Side-chain swaps in a minibinder against a Xenorhabdus immunity protein

The target is a type VI secretion system (T6SS) amidase immunity protein from Xenorhabdus.

Target sequence: MKRLLLPLFLIPFFSYAAHANINKTAETYCDLFGKASVDAFKTNDSPDVIAQRVFSKLNYKGFDLKEIHSNKDEFIASIKQTVTEVRKNKRTFPNNQNFDESLDKSVKACKEKTRHALSQSIK

Starting binder sequence: NEREEFKRILEELRDVDPEEFKRRFEEFMERFEKRSNSEAEAGLVAGMEFLGGLLYMVKEAKEQ

In silico complex, binder last:
Amino acid sequence: MKRLLLPLFLIPFFSYAAHANINKTAETYCDLFGKASVDAFKTNDSPDVIAQRVFSKLNYKGFDLKEIHSNKDEFIASIKQTVTEVRKNKRTFPNNQNFDESLDKSVKACKEKTRHALSQSIK
Amino acid sequence: NEREEFKRILEELRDVDPEEFKRRFEEFMERFEKRSNSEAEAGLVAGMEFLGGLLYMVKEAKEQ
């Protein structure tokens, strides 16, 4: 296709590069909350144990919390709170499939909201 | 402070129906983001929104 994406090339080029970094950041961050929620639902591990495991995964991925204007203590506190609330509400989900579907929607919403927030900060 | 405030709103909304939860949680998040410059606290806001969304879906599942 040798014609004709020049107008698209000029305008979306800045968009593509910026959104690729934002997308990766939002995806990685929100997936870690999803991981913590799965662990809270499927195991009896304490919030501290789960948070340490999730933080170790964050480090293994090389994720820099400054990219999302956070730090270790804030991240761990947020994960522990998520685990606590999922555990309190575990019996409300009628089955594993209902939990998985609800979680998928929440993770997707997290990514969309986070992408939007980070788009505001790129300027 | 902010995390304590968030814990408090989640406790206040524990027994409300899904529509009231959504309305009041969204009002809380609007005030919080306006006050705290949500860009500068993107990680904290993202975590709060994730959990609010999941708890909303818990309440909707219960209503079915």

Every structure and binding outcome here is computed, and none is measured.

The first trial makes the swap p.Glu33Met in the binder's second helix, where the glutamate forms a salt bridge with target Lys113. Predicted binding is about level with that of the reference, meaning the best design so far, and so the starting binder stays in that role. Methionine finds no lasting contact, which suggests that the salt bridge contributes little.

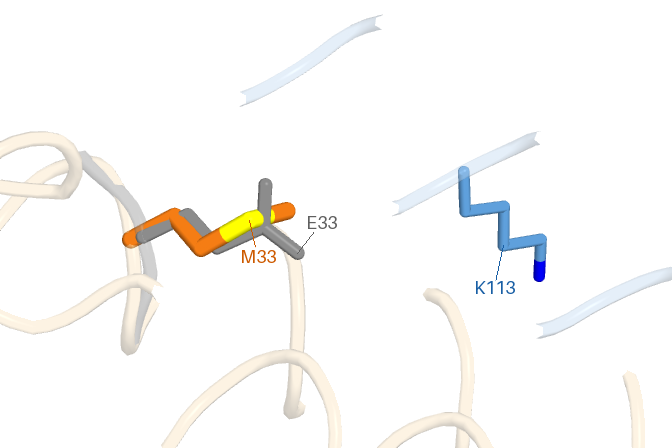
The swap p.Glu33Met beside target Lys113, with the old side chain gray, the new one orange and target residues blue. The close-ups each come from a single predicted structure, whose polar contacts are dashed; only those that persist from model to model count as bonds in the text.

Trial 2 tests p.Phe50Tyr in the binder's third helix. The phenylalanine nestles among target Phe33, Thr82, Leu103, Ser106, Val107 and Cys110. Predicted affinity is essentially unchanged, and the reference stands. Tyrosine keeps these neighbors and hydrogen-bonds to target Ser37 and the Phe33 backbone, while binder Leu54 loses its packing on Ser106. The new bonds may only repay the cost of taking a hydroxyl out of water.

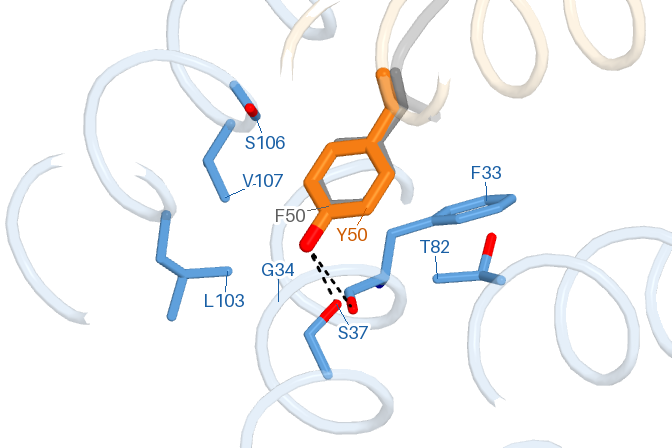
The swap p.Phe50Tyr among target Phe33, Ser37, Thr82, Leu103, Ser106 and Val107.

In trial 3, p.Ala61Leu replaces an alanine near the end of the third helix that only grazes target Asn98. The predicted effect is positive, and this design becomes the reference. Leucine reaches target Thr92, Phe93, Pro94 and Asn98, probably covering nonpolar surface that a methyl group leaves exposed.

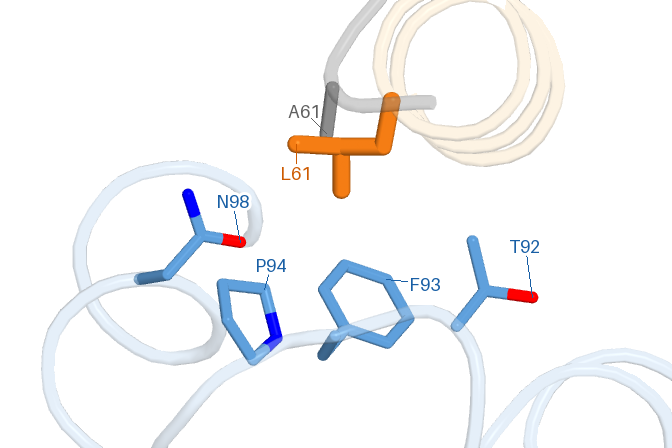
The swap p.Ala61Leu with target Thr92, Phe93, Pro94 and Asn98.

Trial 4 makes p.Ala46Gly, also in the third helix, where the alanine rests against target Tyr29. Predicted binding is stronger, so the glycine joins Leu61 in the reference. It only brushes target Cys110 and Thr114, but contacts appear elsewhere: binder Arg3 forms a salt bridge with target Glu74, binder Glu33 packs against Lys113, and binder Ala42 meets Leu118. Glycine usually destabilizes a helix, yet here removing the methyl may let the binder settle more snugly.

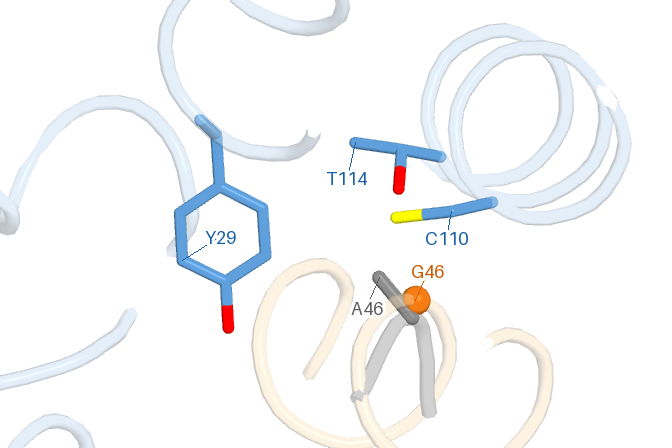
The swap p.Ala46Gly near target Tyr29, Cys110 and Thr114.

Trial 5 brings p.Leu54Phe to a third-helix position that lies against target Ser102 and Ser106, with a backbone hydrogen bond to the latter. Predicted affinity holds steady, and the swap is set aside. The ring keeps that bond and reaches target Val86, Phe93 and Phe99, while binder Leu61 loses touch with Pro94. These hydrophobic partners suit phenylalanine, but the gains and losses may cancel.

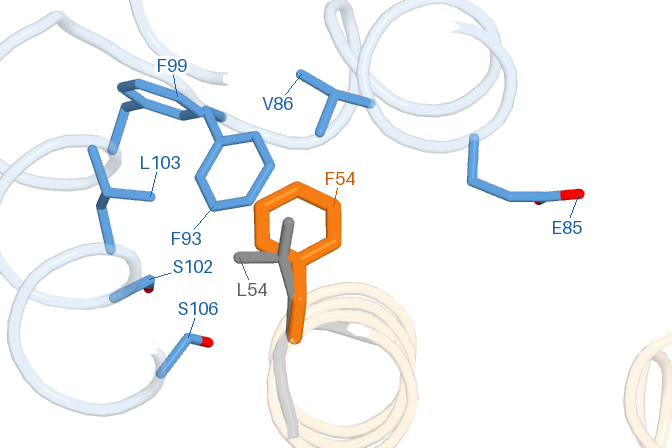
The swap p.Leu54Phe with target Val86, Phe93, Phe99, Ser102 and Ser106.

Trial 6 combines p.Glu39Ser, p.Ala42Gly, p.Gly47Asp and p.Leu55Gly along the third helix. Glu39 leans on target Ser121, and Ala42 on Ile68 and Leu118. Gly47 skims target Tyr29 and Phe33, while Leu55 skims Glu85 and Asn89. The predicted effect is strongly negative, and the reference is kept. The variant cannot be placed reliably on the target, so there are no new contacts to read. Extra glycines could loosen the helix, and aspartate could bury a charge beside aromatic rings, but no single swap can be blamed.

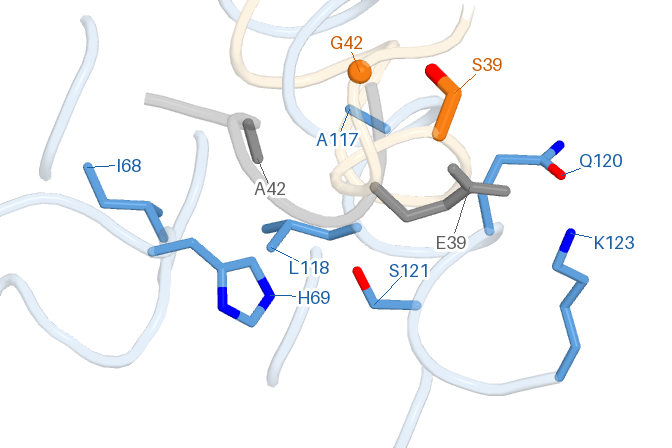
The swaps p.Glu39Ser and p.Ala42Gly, with the variant laid onto the reference pose, near target Ile68, His69, Leu118 and Ser121.

Trial 7 applies p.Arg3Leu, p.Gly47His, p.Leu54Phe and p.Met57Ser. Arg3, in the first helix, has a salt bridge to target Glu74, a hydrogen bond to Ser78 and packing against Ala77. Gly47 lies lightly by target Tyr29 and Phe33, Leu54 sits on Ser102 and Ser106, and Met57 rests on Ser102 and Lys105. Predicted affinity increases, and all four swaps enter the reference.

His47 now fills space against target Phe33, Ser78 and Gln81, hydrogen-bonding to Gln81 and Thr82. Phe54 again reaches Val86, Phe93 and Phe99, Leu3 keeps only Ala77, and Ser57 hardly meets Ser102. Binder Leu44 gains target Glu74, while binder Glu33 leaves Lys113 and Leu61 leaves Pro94 and Asn98. Histidine's polar ring is a plausible contributor, especially as p.Leu54Phe is neutral alone, but the gain belongs to the set.

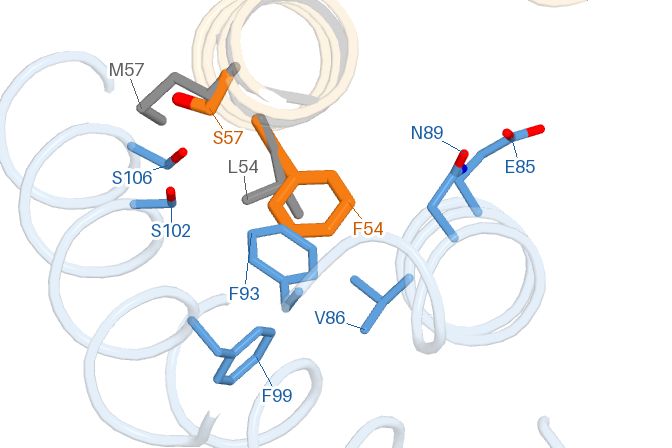
The swaps p.Leu54Phe and p.Met57Ser with target Val86, Phe93, Phe99, Ser102 and Ser106.

In trial 8, p.Ala42Pro alters the alanine that sits on target Ile68 and Leu118. The predicted effect is neutral, leaving the reference in place. Proline adds target His69 and Ala117 to those partners, and binder Ala40 takes over from Glu39 in contacting His69 and Ser121. Proline is probably tolerated because it lies near the start of the helix, where it disrupts less backbone hydrogen bonding.

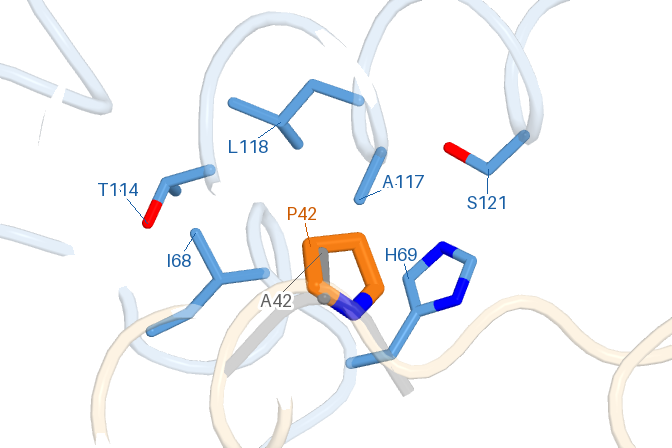
The swap p.Ala42Pro among target Ile68, His69, Ala117 and Leu118.

Trial 9 makes p.Phe6Asn in the first helix, where the ring lies against target Gln81. Predicted binding is weaker, and the swap is dropped. Asparagine holds no steady contact, and binder His47 trades its hydrogen bond to Gln81 for bonds to target Ser78. A nonpolar side chain at position 6 may help hold Gln81 in place, or support the binder's own core.

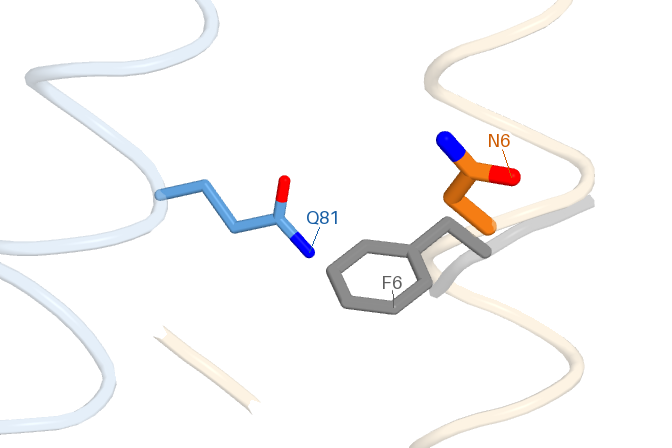
The swap p.Phe6Asn beside target Gln81.

Trial 10 groups p.Leu3Arg, p.Ser38Ala, p.His47Phe and p.Gly53Ala. Leu3 touches target Ala77, and His47 packs against Phe33, Ser78 and Gln81 while bonding to Gln81 and Thr82. In the third helix, Ser38 grazes target Ala117 and Gln120, and Gly53 grazes Ser106. Predicted affinity stays about the same, as does the choice of reference. Arg3 hydrogen-bonds to target Ser78, Gln81 and the Glu74 backbone, and Ala38 and Ala53 settle on Ala117 and Ser106, respectively. Phe47 keeps histidine's packing without its hydrogen bonds. Filling this space may matter more than those bonds, although the other swaps could mask a loss.

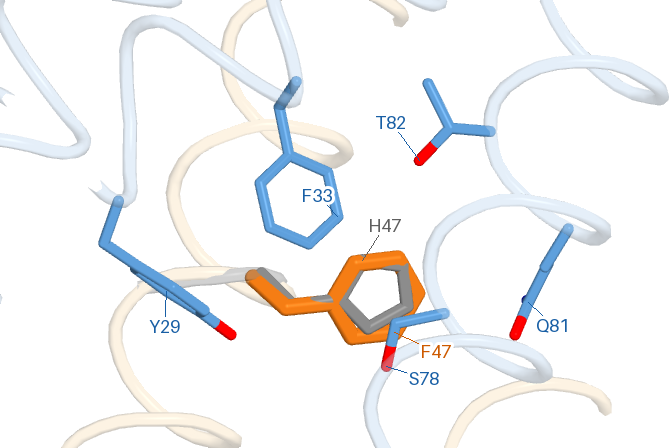
The swap p.His47Phe with target Tyr29, Phe33, Ser78, Gln81 and Thr82.

Trial 11 takes p.Ser38Ala alone, at the serine's glancing contact with target Ala117 and Gln120. There is no clear change in predicted binding, and serine is retained. Alanine only brushes Ala117, so this position seems peripheral.

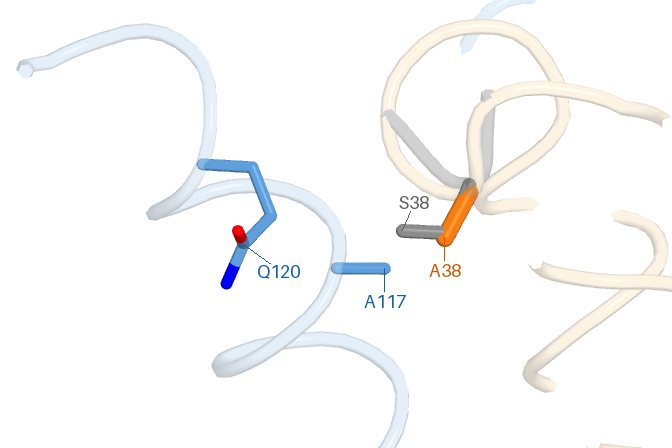
The swap p.Ser38Ala near target Ala117 and Gln120.

Trial 12 combines p.Ser38Asp, p.Leu44Phe, p.Phe50Tyr and p.Leu51Val, all in the third helix. Ser38 skims target Ala117 and Gln120, and Leu44 rests on Glu74. Phe50 occupies its pocket between target Phe33 and Val107, and Leu51 lies across Gln81, Thr82 and Glu85. Predicted affinity decreases sharply, so none of these swaps is kept.

The binder shifts, losing the contacts of Leu3 with target Ala77 and Phe6 with Gln81, and the Glu39 backbone bond to His69. Asp38 and Phe44 find no stable partner, and Val51 scarcely reaches Thr82 and Glu85. Tyr50 again bonds to target Ser37 and the Phe33 backbone. Since tyrosine is tolerated alone in an earlier reference, the bulkier Phe44 and shorter Val51 are plausible causes, though neither is tested separately.

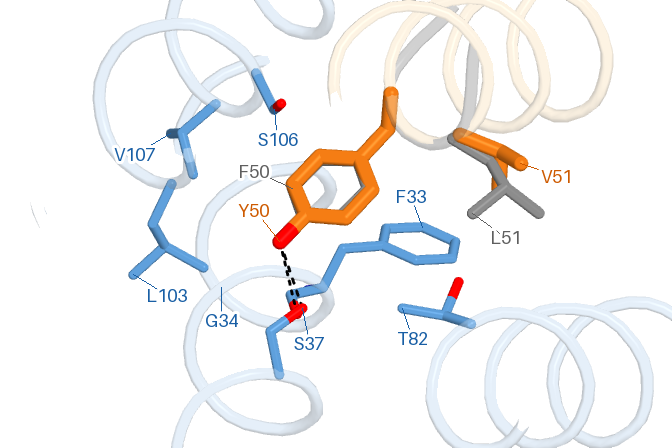
The swaps p.Phe50Tyr and p.Leu51Val with target Phe33, Ser37, Thr82, Leu103, Ser106 and Val107.

Trial 13 isolates p.Gly53Ala, where glycine makes only slight contact with target Ser106. The predicted effect is negligible, and the reference holds. The methyl packs against Ser106, and binder Ser57 gains a hydrogen bond to target Ser102, but these additions appear too small to matter.

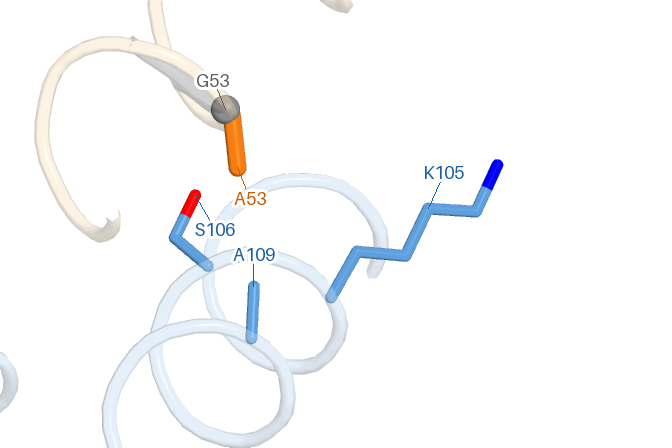
The swap p.Gly53Ala near target Lys105, Ser106 and Ala109.

In trial 14, p.Lys34Arg changes a second-helix lysine that has no lasting target contact. Predicted binding is much as before, and lysine stays. Arginine also finds no partner, so exchanging one positive charge for another probably leaves the interface undisturbed.

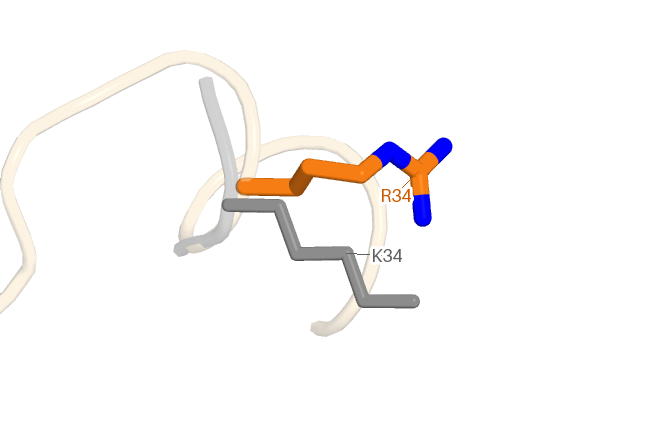
The swap p.Lys34Arg, with no target residue close enough to be drawn.

Trial 15 joins p.Ser38Asp, p.Phe50Leu, p.Ser57Ala and p.Lys62Glu. Ser38 lies lightly by target Ala117 and Gln120, and Ser57 by Ser102. Phe50 fills its pocket, and Lys62 leans on target Thr92. Predicted affinity is about level, and the reference is unchanged. Leu50 keeps only Ser106, Val107 and Cys110, Asp38 has no steady contact, Ala57 grazes Ser102, and Glu62 grazes Asn89 and Thr92. Binder Glu39 also loses its backbone bond to His69 and its packing on Ser121. The contacts do not explain why so much loss is tolerated, but the result makes Asp38 an unlikely sole cause of the drop in trial 12.

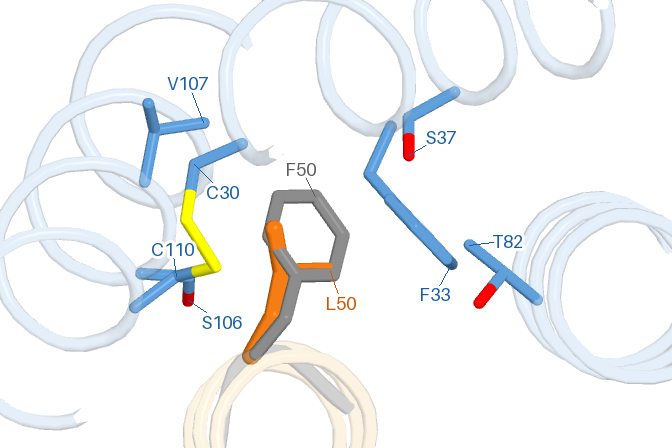
The swap p.Phe50Leu with target Phe33, Thr82, Ser106, Val107 and Cys110.

Trial 16 makes p.Phe6Leu at the first helix's contact with target Gln81. The predicted effect is neutral, and phenylalanine remains. Leucine still packs against Gln81, binder Leu3 gains a backbone hydrogen bond to it, and binder Leu51 loses Thr82. Together with the asparagine result, this suggests that position 6 needs nonpolar bulk but not necessarily a ring.

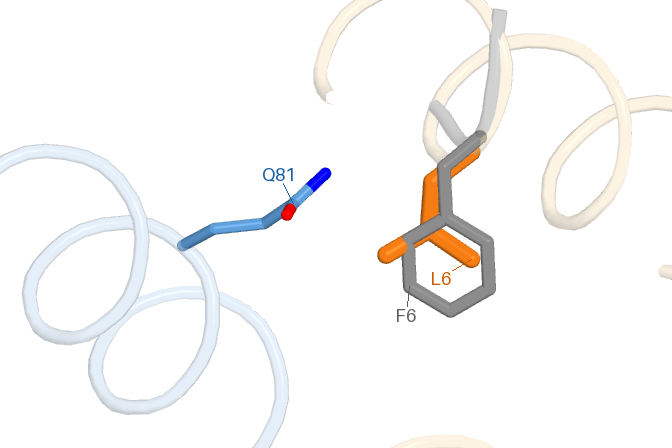
The swap p.Phe6Leu beside target Gln81.

The best design overall is the reference from trial 7, carrying p.Arg3Leu, p.Ala46Gly, p.Gly47His, p.Leu54Phe, p.Met57Ser and p.Ala61Leu. Its predicted binding is far stronger than that of the starting binder, and its interface is modelled with confidence.

Final binder sequence: NELEEFKRILEELRDVDPEEFKRRFEEFMERFEKRSNSEAEAGLVGHMEFLGGFLYSVKELKEQ

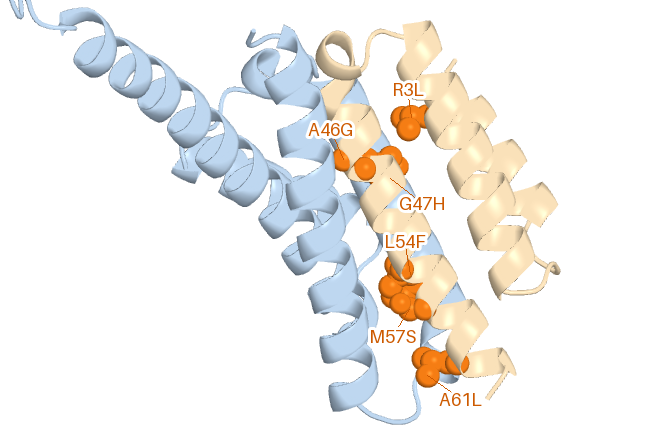
The whole final complex, with the target pale blue, the binder pale orange and the side chains that differ from the start as orange spheres.

For this target, the predictions favor a binder whose third helix carries most of the interface. Near that helix's start, Ala42 meets target Ile68 and Leu118, Gly43 makes backbone hydrogen bonds to Tyr29 and Ile68, and glycine is preferred to alanine at position 46. In the middle, position 47 accommodates a ring against target Phe33 and Gln81, position 50 takes a hydrophobic or aromatic side chain, and Leu51 covers Gln81, Thr82 and Glu85. Toward the end, Phe54, Val58 and Leu61 gather around target Phe93, with leucine favored over alanine at 61. The first helix supports this with a sizeable nonpolar residue at position 6, while positions 33, 34, 38 and 53 seem tolerant of the swaps tried.

The predictions disfavor a small polar residue at binder position 6. They also argue for caution with Asp47, glycines at 42 and 55, Ser39, Phe44 and Val51, though these appear only in combinations. An added hydrogen bond or contact often leaves predicted affinity unchanged, so each is best judged by how the whole binder sits on the target.